# A minibinder against an SMP-30/Gluconolactonase/LRE-like domain

An exposed β-strand edge offers hydrogen bonds to any backbone that lies in register with it, but the side chains around it must be accommodated too. Here they mix small nonpolar groups with lysines, arginines and acids. The target is an SMP-30/Gluconolactonase/LRE-like region domain-containing protein from unclassified Acidobacteriota. All structures and binding effects described are computed estimates, still to be confirmed by experiment.

Target sequence: MGKSSLTFIPGSTDVLVADRENSRLQLFDKDGTFRRQWVGVKDAATTGRVFAVAADAARNYYVGIRRADYDSQHTGVVKLDRDWRIVASVGFGQPGHPVFNAVHDLALGKDGSIYVAETRTKRVVKLRPAK

Starting 94-residue minibinder: MSYEVEILPNGFKVNFFVKLDNQAPGKTIKEKAEYALSVLKENGYIEGSEEKFKNQLESAKKEIESSKALSEEEKEELKKLADKIWELYLKELQ

Backbone model:
């Protein structure tokens, strides 16, 4: 059985769903009416389970992905712009990037920091973009 | 792309409270705590043991207080949220 998680977009009544086992995000209005979805990218770098999503006030979206557990080349965070186009990724074994083990959840700090929670390791990787 | 990175070895509870404080569907501490209780119930974290739930909240407050990743203002805000969750939980038992 697939699991999903809910979050909210700042300044909006819409509900954003990380639909884990279907590798997608879905957006619904407050009445439950479907608005749009994002299906995980088909290429090997981003295809995988969508474990978490967070949205900031500028409508950037951060999507936690696991293609495989305990393999840094297969887990990370994808950034989408307000049109849900991929504009960046963090992790996935990329040179110079933070190393993740099993991305499970995301939190955004008020200062723009991204907290990336990993299952089983219990650690959180806090990221702040370098100037 | 580069990042400043900090590792919180037992940061899962800190992450939960940061998420709740900044991304929950309420603006007041009470609304956020109500949402937190509903989430914790749905995931089975508070079924079966009042003592276990109390210990988890106290552990979370200790992790929040000891965190080098949080400002003192953030620590106070998150601890207040944890206390509010406990308060609302107790009211439900009455």
């Amino acid at each position: 059985m697939g699991k999903s998680s809910l979050t909210f977009i700042p300044g909006s009544t819409d509900v954003l769903v990380a639909d884990r086992e279907n590798s997608r995000l879905q957006l619904f209005d407050k009445d439950g009416t479907f608005r749009r979805q994002w299906v995980g990218v088909k290429d090997a770098a981003t295809t995988g389970r969508v474990f978490a999503v967070a949205a900031d006030a500028a409508r950037n979206y951060y999507v936690g992905i696991r293609r495989a557990d305990y393999d840094s080349q297969h887990t990370g965070v994808v950034k989408l712009d307000r049109d849900w186009r991929i504009v960046a990724s963090v992790g996935f074994g990329q040179p110079g990037h933070p190393v993740f083990n099993a991305v499970h959840d995301l939190a955004l700090g008020k200062d723009g920091s991204i907290y990336v929670a990993e299952t089983r390791t219990k650690r959180v990787v806090k990221l702040r973009p370098a100037k | 792309m580069s990042y400043e990175v900090e590792i919180l070895p037992n940061g899962f509870k800190v992450n939960f409270f940061v998420k709740l404080d900044n991304q929950a569907p309420g603006k007041t501490i009470k609304e956020k705590a109500e949402y937190a209780l509903s989430v914790l119930k749905e995931n089975g974290y508070i079924e079966g043991s009042e003592e276990k739930f109390k210990n988890q909240l106290e552990s979370a407050k200790k992790e929040i207080e000891s965190s080098k990743a949080l400002s003192e203002e953030e620590k106070e805000e998150l601890k207040k949220l944890a206390d509010k969750i406990w308060e609302l939980y107790l009211k439900e038992l009455q």

The binder's first strand pairs with the target's edge, while helix 1 lies across the neighbouring strands. Replacements always refer to the binder. Each variant is built on and compared with the current lead, initially the starting design.

## The paired strand and helix face

In this binder, I7F/V18H is predicted to reduce binding sharply. Strand residue I7 rests against target R123 and V125, and V18 in helix 1 against target A107 and Y115. The variant cannot be placed reliably, so its contacts are unknown. A polar histidine may suit that nonpolar patch poorly, but the two replacements cannot be separated.

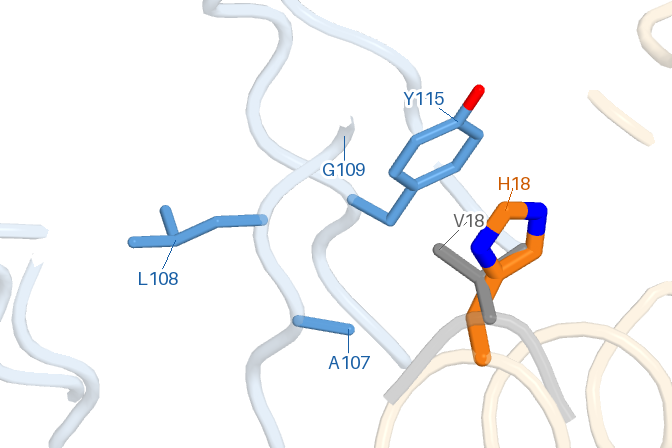
V18H near target A107 and Y115, with the old side chain gray, the new one orange and target residues blue. The close-ups each come from a single predicted structure, whose polar contacts are dashed; the text goes by what most predictions agree on, which may be fewer bonds.

F12L/Y35L, compared with the current lead, is predicted to reduce affinity. F12 in helix 1 covers target A117, and Y35 in helix 2 meets target F8. Both rings give way to a smaller side chain, which could loosen packing, though no dependable model of the complex shows this.

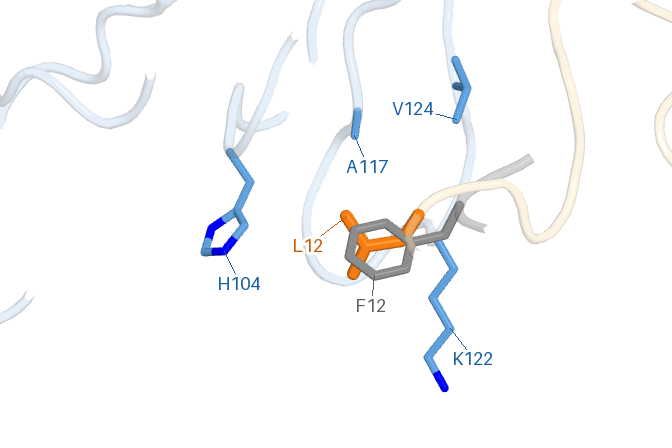
F12L beside target A117, K122 and V124.

The predictions suggest that the E6A/N15P variant binds less strongly than the current lead. E6 pairs with target K126 through its backbone, and N15 lies against target V124. The variant's position is uncertain. Alanine is a poorer strand former, and proline lacks the amide hydrogen a helix needs, so either could disturb the binder's structure.

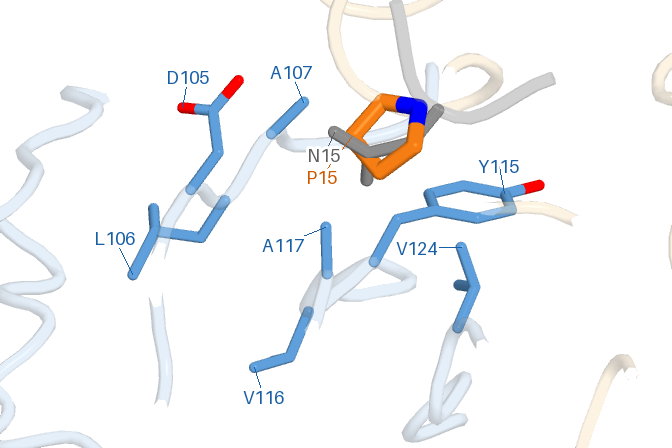
N15P facing target A107, Y115 and V124.

Under Y3L/Y35F, computed affinity goes down. Y3, early in the strand, nestles among target V90, L127, R128 and P129, a surface leucine may fill less well. Y35F keeps the ring that meets target F8 but drops its hydroxyl. With no trustworthy binding geometry, the cause stays open.

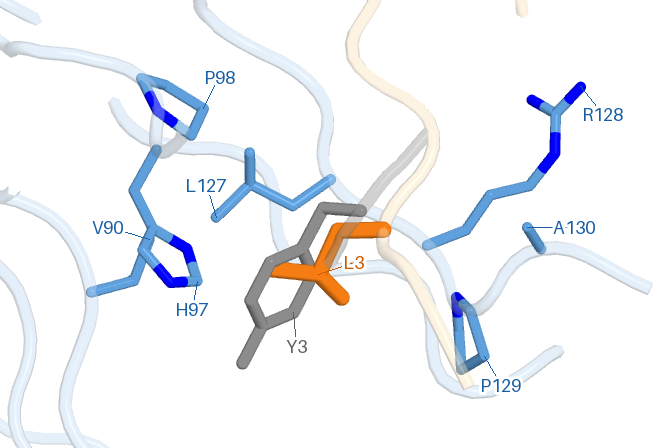
Y3L among target V90, L127, R128 and P129.

K19A/Q23E greatly reduces predicted binding. In helix 1, K19 forms a salt bridge with target D105, and Q23 hydrogen-bonds to the backbone of target L108. The variant has no well-defined placement. Alanine cannot form that bridge, and glutamate lacks glutamine's hydrogen-bond donor, so both changes are plausible causes.

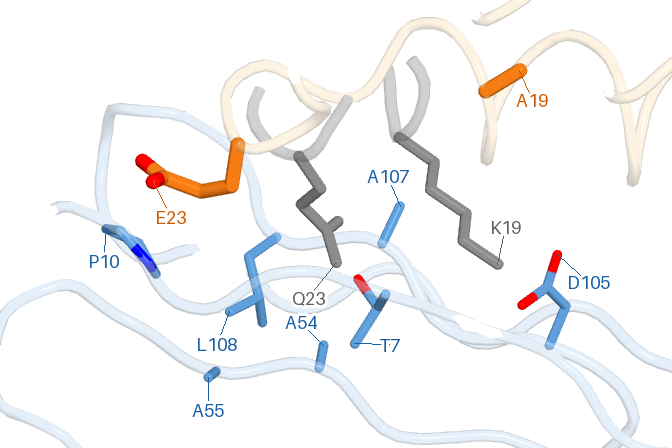
K19A/Q23E, laid onto the earlier design's pose, near target D105, A107 and L108.

## The two ends of the strand

M1Q/S2N is predicted to enhance affinity relative to the current lead. The binder's first residue goes from grazing target H97 to grazing target P129, while N2 keeps the backbone hydrogen bond that S2 makes with target A130. These nearly unchanged contacts do not explain the gain. Both replacements are carried forward.

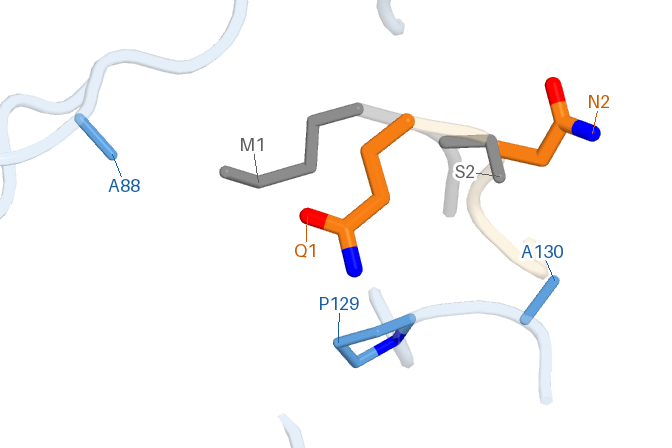
M1Q/S2N near target P129 and A130.

In the calculations, the P9K/E74S variant appears to bind far less strongly than the current lead. P9, in the loop after the strand, only brushes target T121, K122 and R123. E74 in helix 4 sits near the like-charged target D111. No reliable arrangement emerges. Losing proline's rigidity, or placing lysine beside basic residues, may outweigh any relief of acid repulsion.

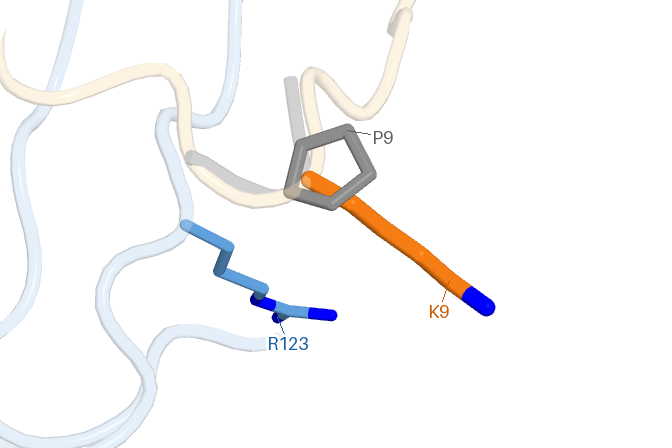
P9K beside target R123.

With L8R/V18S, modelled affinity falls steeply. L8 both pairs with the backbone of target V124 and leans on that residue, while V18 covers part of the target's A107/Y115 patch. The complex is too uncertain to read. Both variants with a polar residue at binder position 18 fare badly, which hints at a nonpolar preference, although each carries a second change.

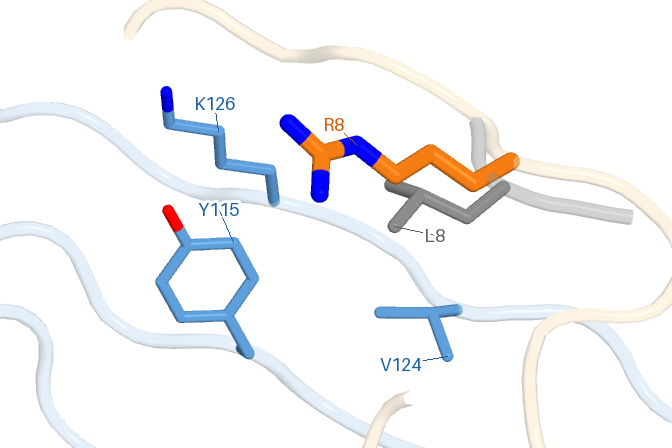
L8R near target Y115, V124 and K126.

## Helix 1 and the neighbouring strand

In this binder, F12L/L20I is expected to reduce binding. F12 reaches target A117, E118 and K122 in the current lead, whereas leucine retains only K122. Binder position 20 makes no lasting target contact with either side chain. Elsewhere, Q23 loses its hydrogen bond to target L108, and new contacts, including N15 with the backbone of target Y115, apparently fail to compensate.

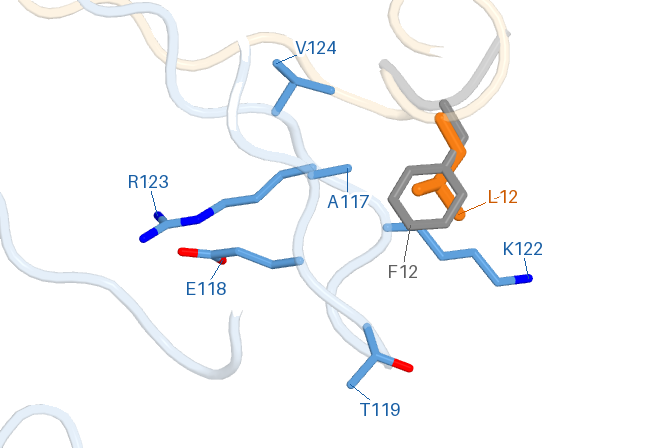
F12L near target A117, E118 and K122.

I7F/N15F, compared with the current lead, is predicted to enhance affinity. F7 keeps the same target partners as isoleucine, R123 and V125. N15 rests only on target V124, but F15 spreads across D105, L106, A107, Y115, A117 and V124. Burying this largely nonpolar surface plausibly outweighs the contacts lost nearby, including binder G11's backbone bond to target K122. Neither replacement is isolated, but I7F is evidently tolerated in this setting. Both are carried forward.

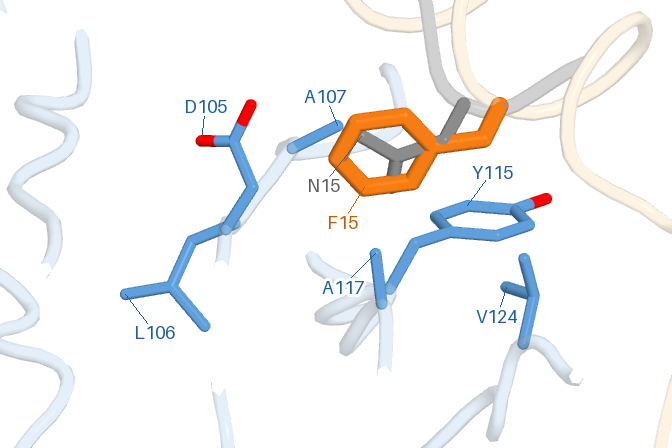
N15F against target D105, L106, A107, Y115, A117 and V124.

The F7Q/N22K variant seems, by prediction, to bind much less strongly than the current lead. F7 lies on target R123 and V125. N22 in helix 1 hydrogen-bonds to the backbone of target L108 and touches K110. No convincing docking remains. Glutamine gives up nonpolar surface, and lysine could be repelled by target K110.

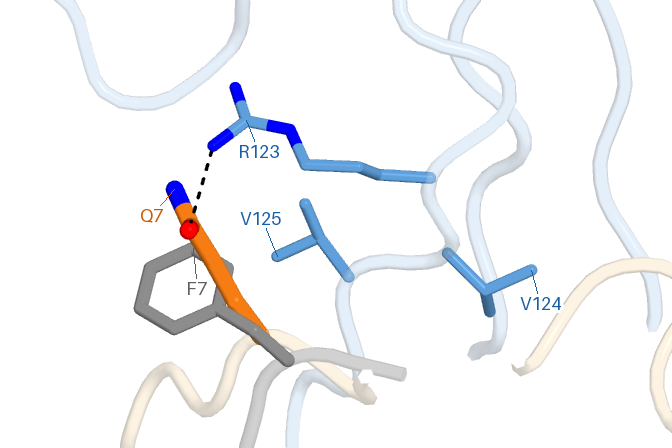
F7Q beside target R123, V124 and V125.

Under E6K/D21L, predicted affinity drops sharply. K6 keeps the backbone pairing with target K126 but brings positive charge to an already basic edge. In helix 1, L21 abandons the salt bridge that D21 makes with target K110. Binder E74 gains a bridge to target K126, while Y3 and E4 lose packing on target R128 and A130, respectively. The charge changes are a likely cause, though their shares are unknown.

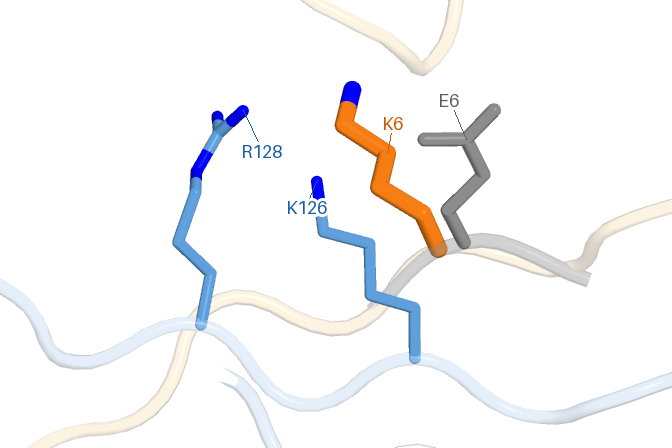
E6K near target K126 and R128.

## The strand edge and flanking loops

E4Y/K19R lowers this binder's computed affinity. Y4 keeps the backbone bond to target R128 and adds packing against it, while R19 preserves lysine's contacts with target D105 and A107. The contacts do not account for the decline, although removing an acid beside target R128 may matter.

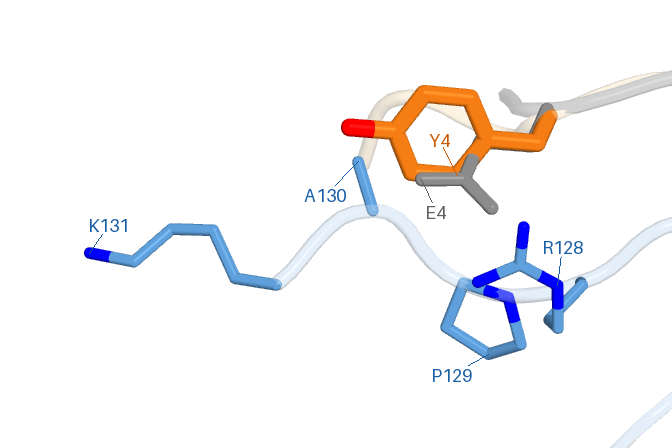
E4Y alongside target R128, P129 and A130.

Against the current lead, F12S/P25I is predicted to reduce affinity. F12 covers target A117, K122 and V124, while the short serine only skims the latter two. In the loop after helix 1, I25 loses proline's contact with target F8, and binder Y35 loses F8 as well. Thinner packing at both ends of the helix probably explains the result.

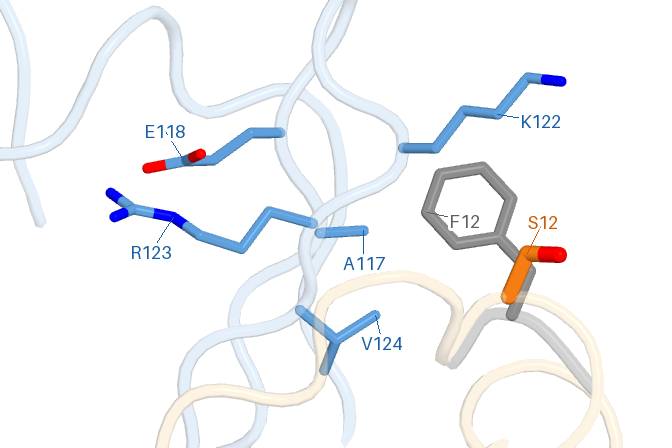
F12S near target A117, K122 and V124.

The models suggest that the Q1T/Y3R variant binds far less strongly than the current lead. T1, like Q1, makes only glancing contact. R3 leaves tyrosine's target partners V90 and P98, reaches I114 and hydrogen-bonds to the backbone of L127 and R128. Binder N2 loses its backbone bond to target A130. New hydrogen bonds need not mean a better interface, and here they may not repay the lost aromatic packing and pairing.

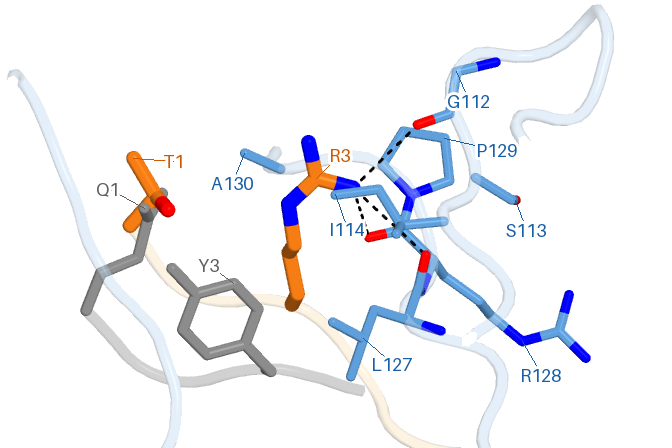
Q1T/Y3R near target I114, L127, R128 and A130.

Under F12K/D21N, predicted affinity goes up. K12 keeps phenylalanine's packing on target A117, K122 and V124 and adds hydrogen bonds to the backbone of E118 and T121. Binder G11 regains its bond to target K122. Lysine's long chain and terminal amine may provide reach and polar bonding that leucine and serine cannot combine. N21 gives up the salt bridge to target K110, so that bridge appears dispensable here. The gain belongs to the pair, and both are carried forward.

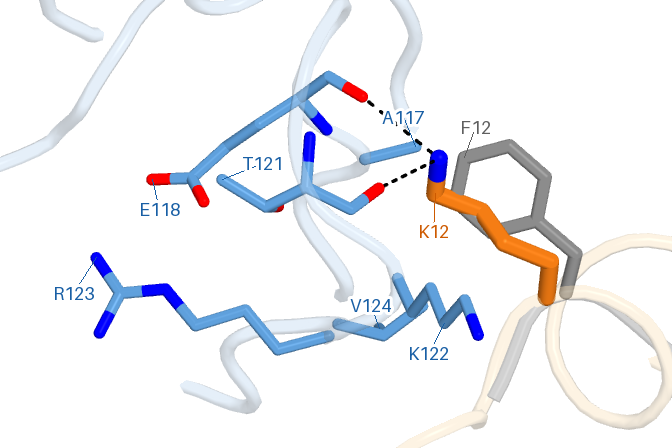
F12K among target A117, E118, T121, K122 and V124.

## The helices away from the target

In this binder, K13Y/V39K leaves predicted binding about the same. Position 13 in helix 1 and position 39 in helix 2 have no persistent target contact before or after. Binder G11 and K12 lose some contacts without a clear cost. The current lead is retained.

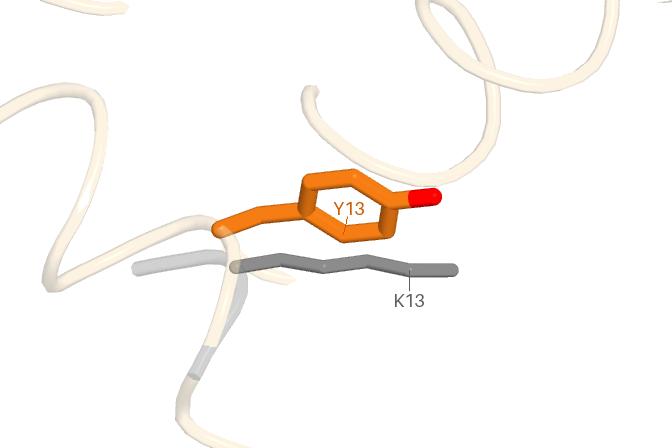
K13Y, with no target residue close enough to be drawn.

## What the target asks of a binder

The best design overall carries M1Q/S2N/I7F/F12K/N15F/D21N. It is predicted to bind far better than the starting design, and its interface is modelled with confidence.

Its sequence: QNYEVEFLPNGKKVFFFVKLNNQAPGKTIKEKAEYALSVLKENGYIEGSEEKFKNQLESAKKEIESSKALSEEEKEELKKLADKIWELYLKELQ

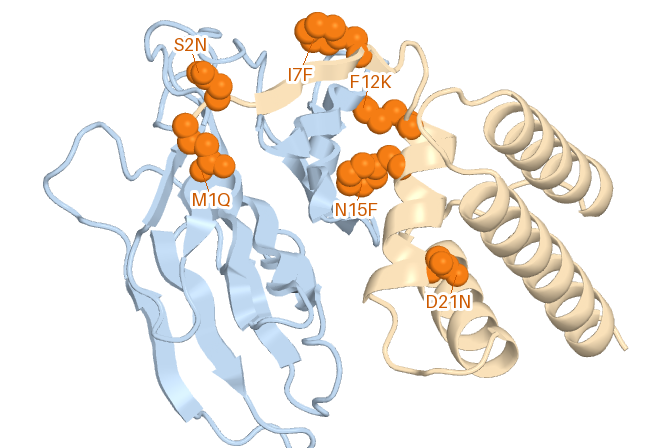
The whole final complex, with the target pale blue, the binder pale orange and side chains that differ from the start as orange spheres.

The predictions favor a strand whose N2, E4, E6 and L8 pair with the backbone of target A130, R128, K126 and V124. Along it, they favor an aromatic residue at position 3, nonpolar side chains at 7 and 8, and acids at 4 and 6 beside the target's basic edge.

On helix 1, they favor a long hydrogen-bond donor at 12, a broad ring at 15 and a nonpolar residue at 18 over the target surface around Y115, A117 and V124. Binder K19 supplies the charge for target D105, and the amides of N22 and Q23 meet the backbone of target L108. Binder P25 and Y35 cover target F8.

The changes to avoid appear to be proline within helix 1, polar groups at 7, 8 or 18, leucine or serine at 12, and added positive charge along the strand or at 9 or 22. Because every variant changes two residues, these preferences remain inferences.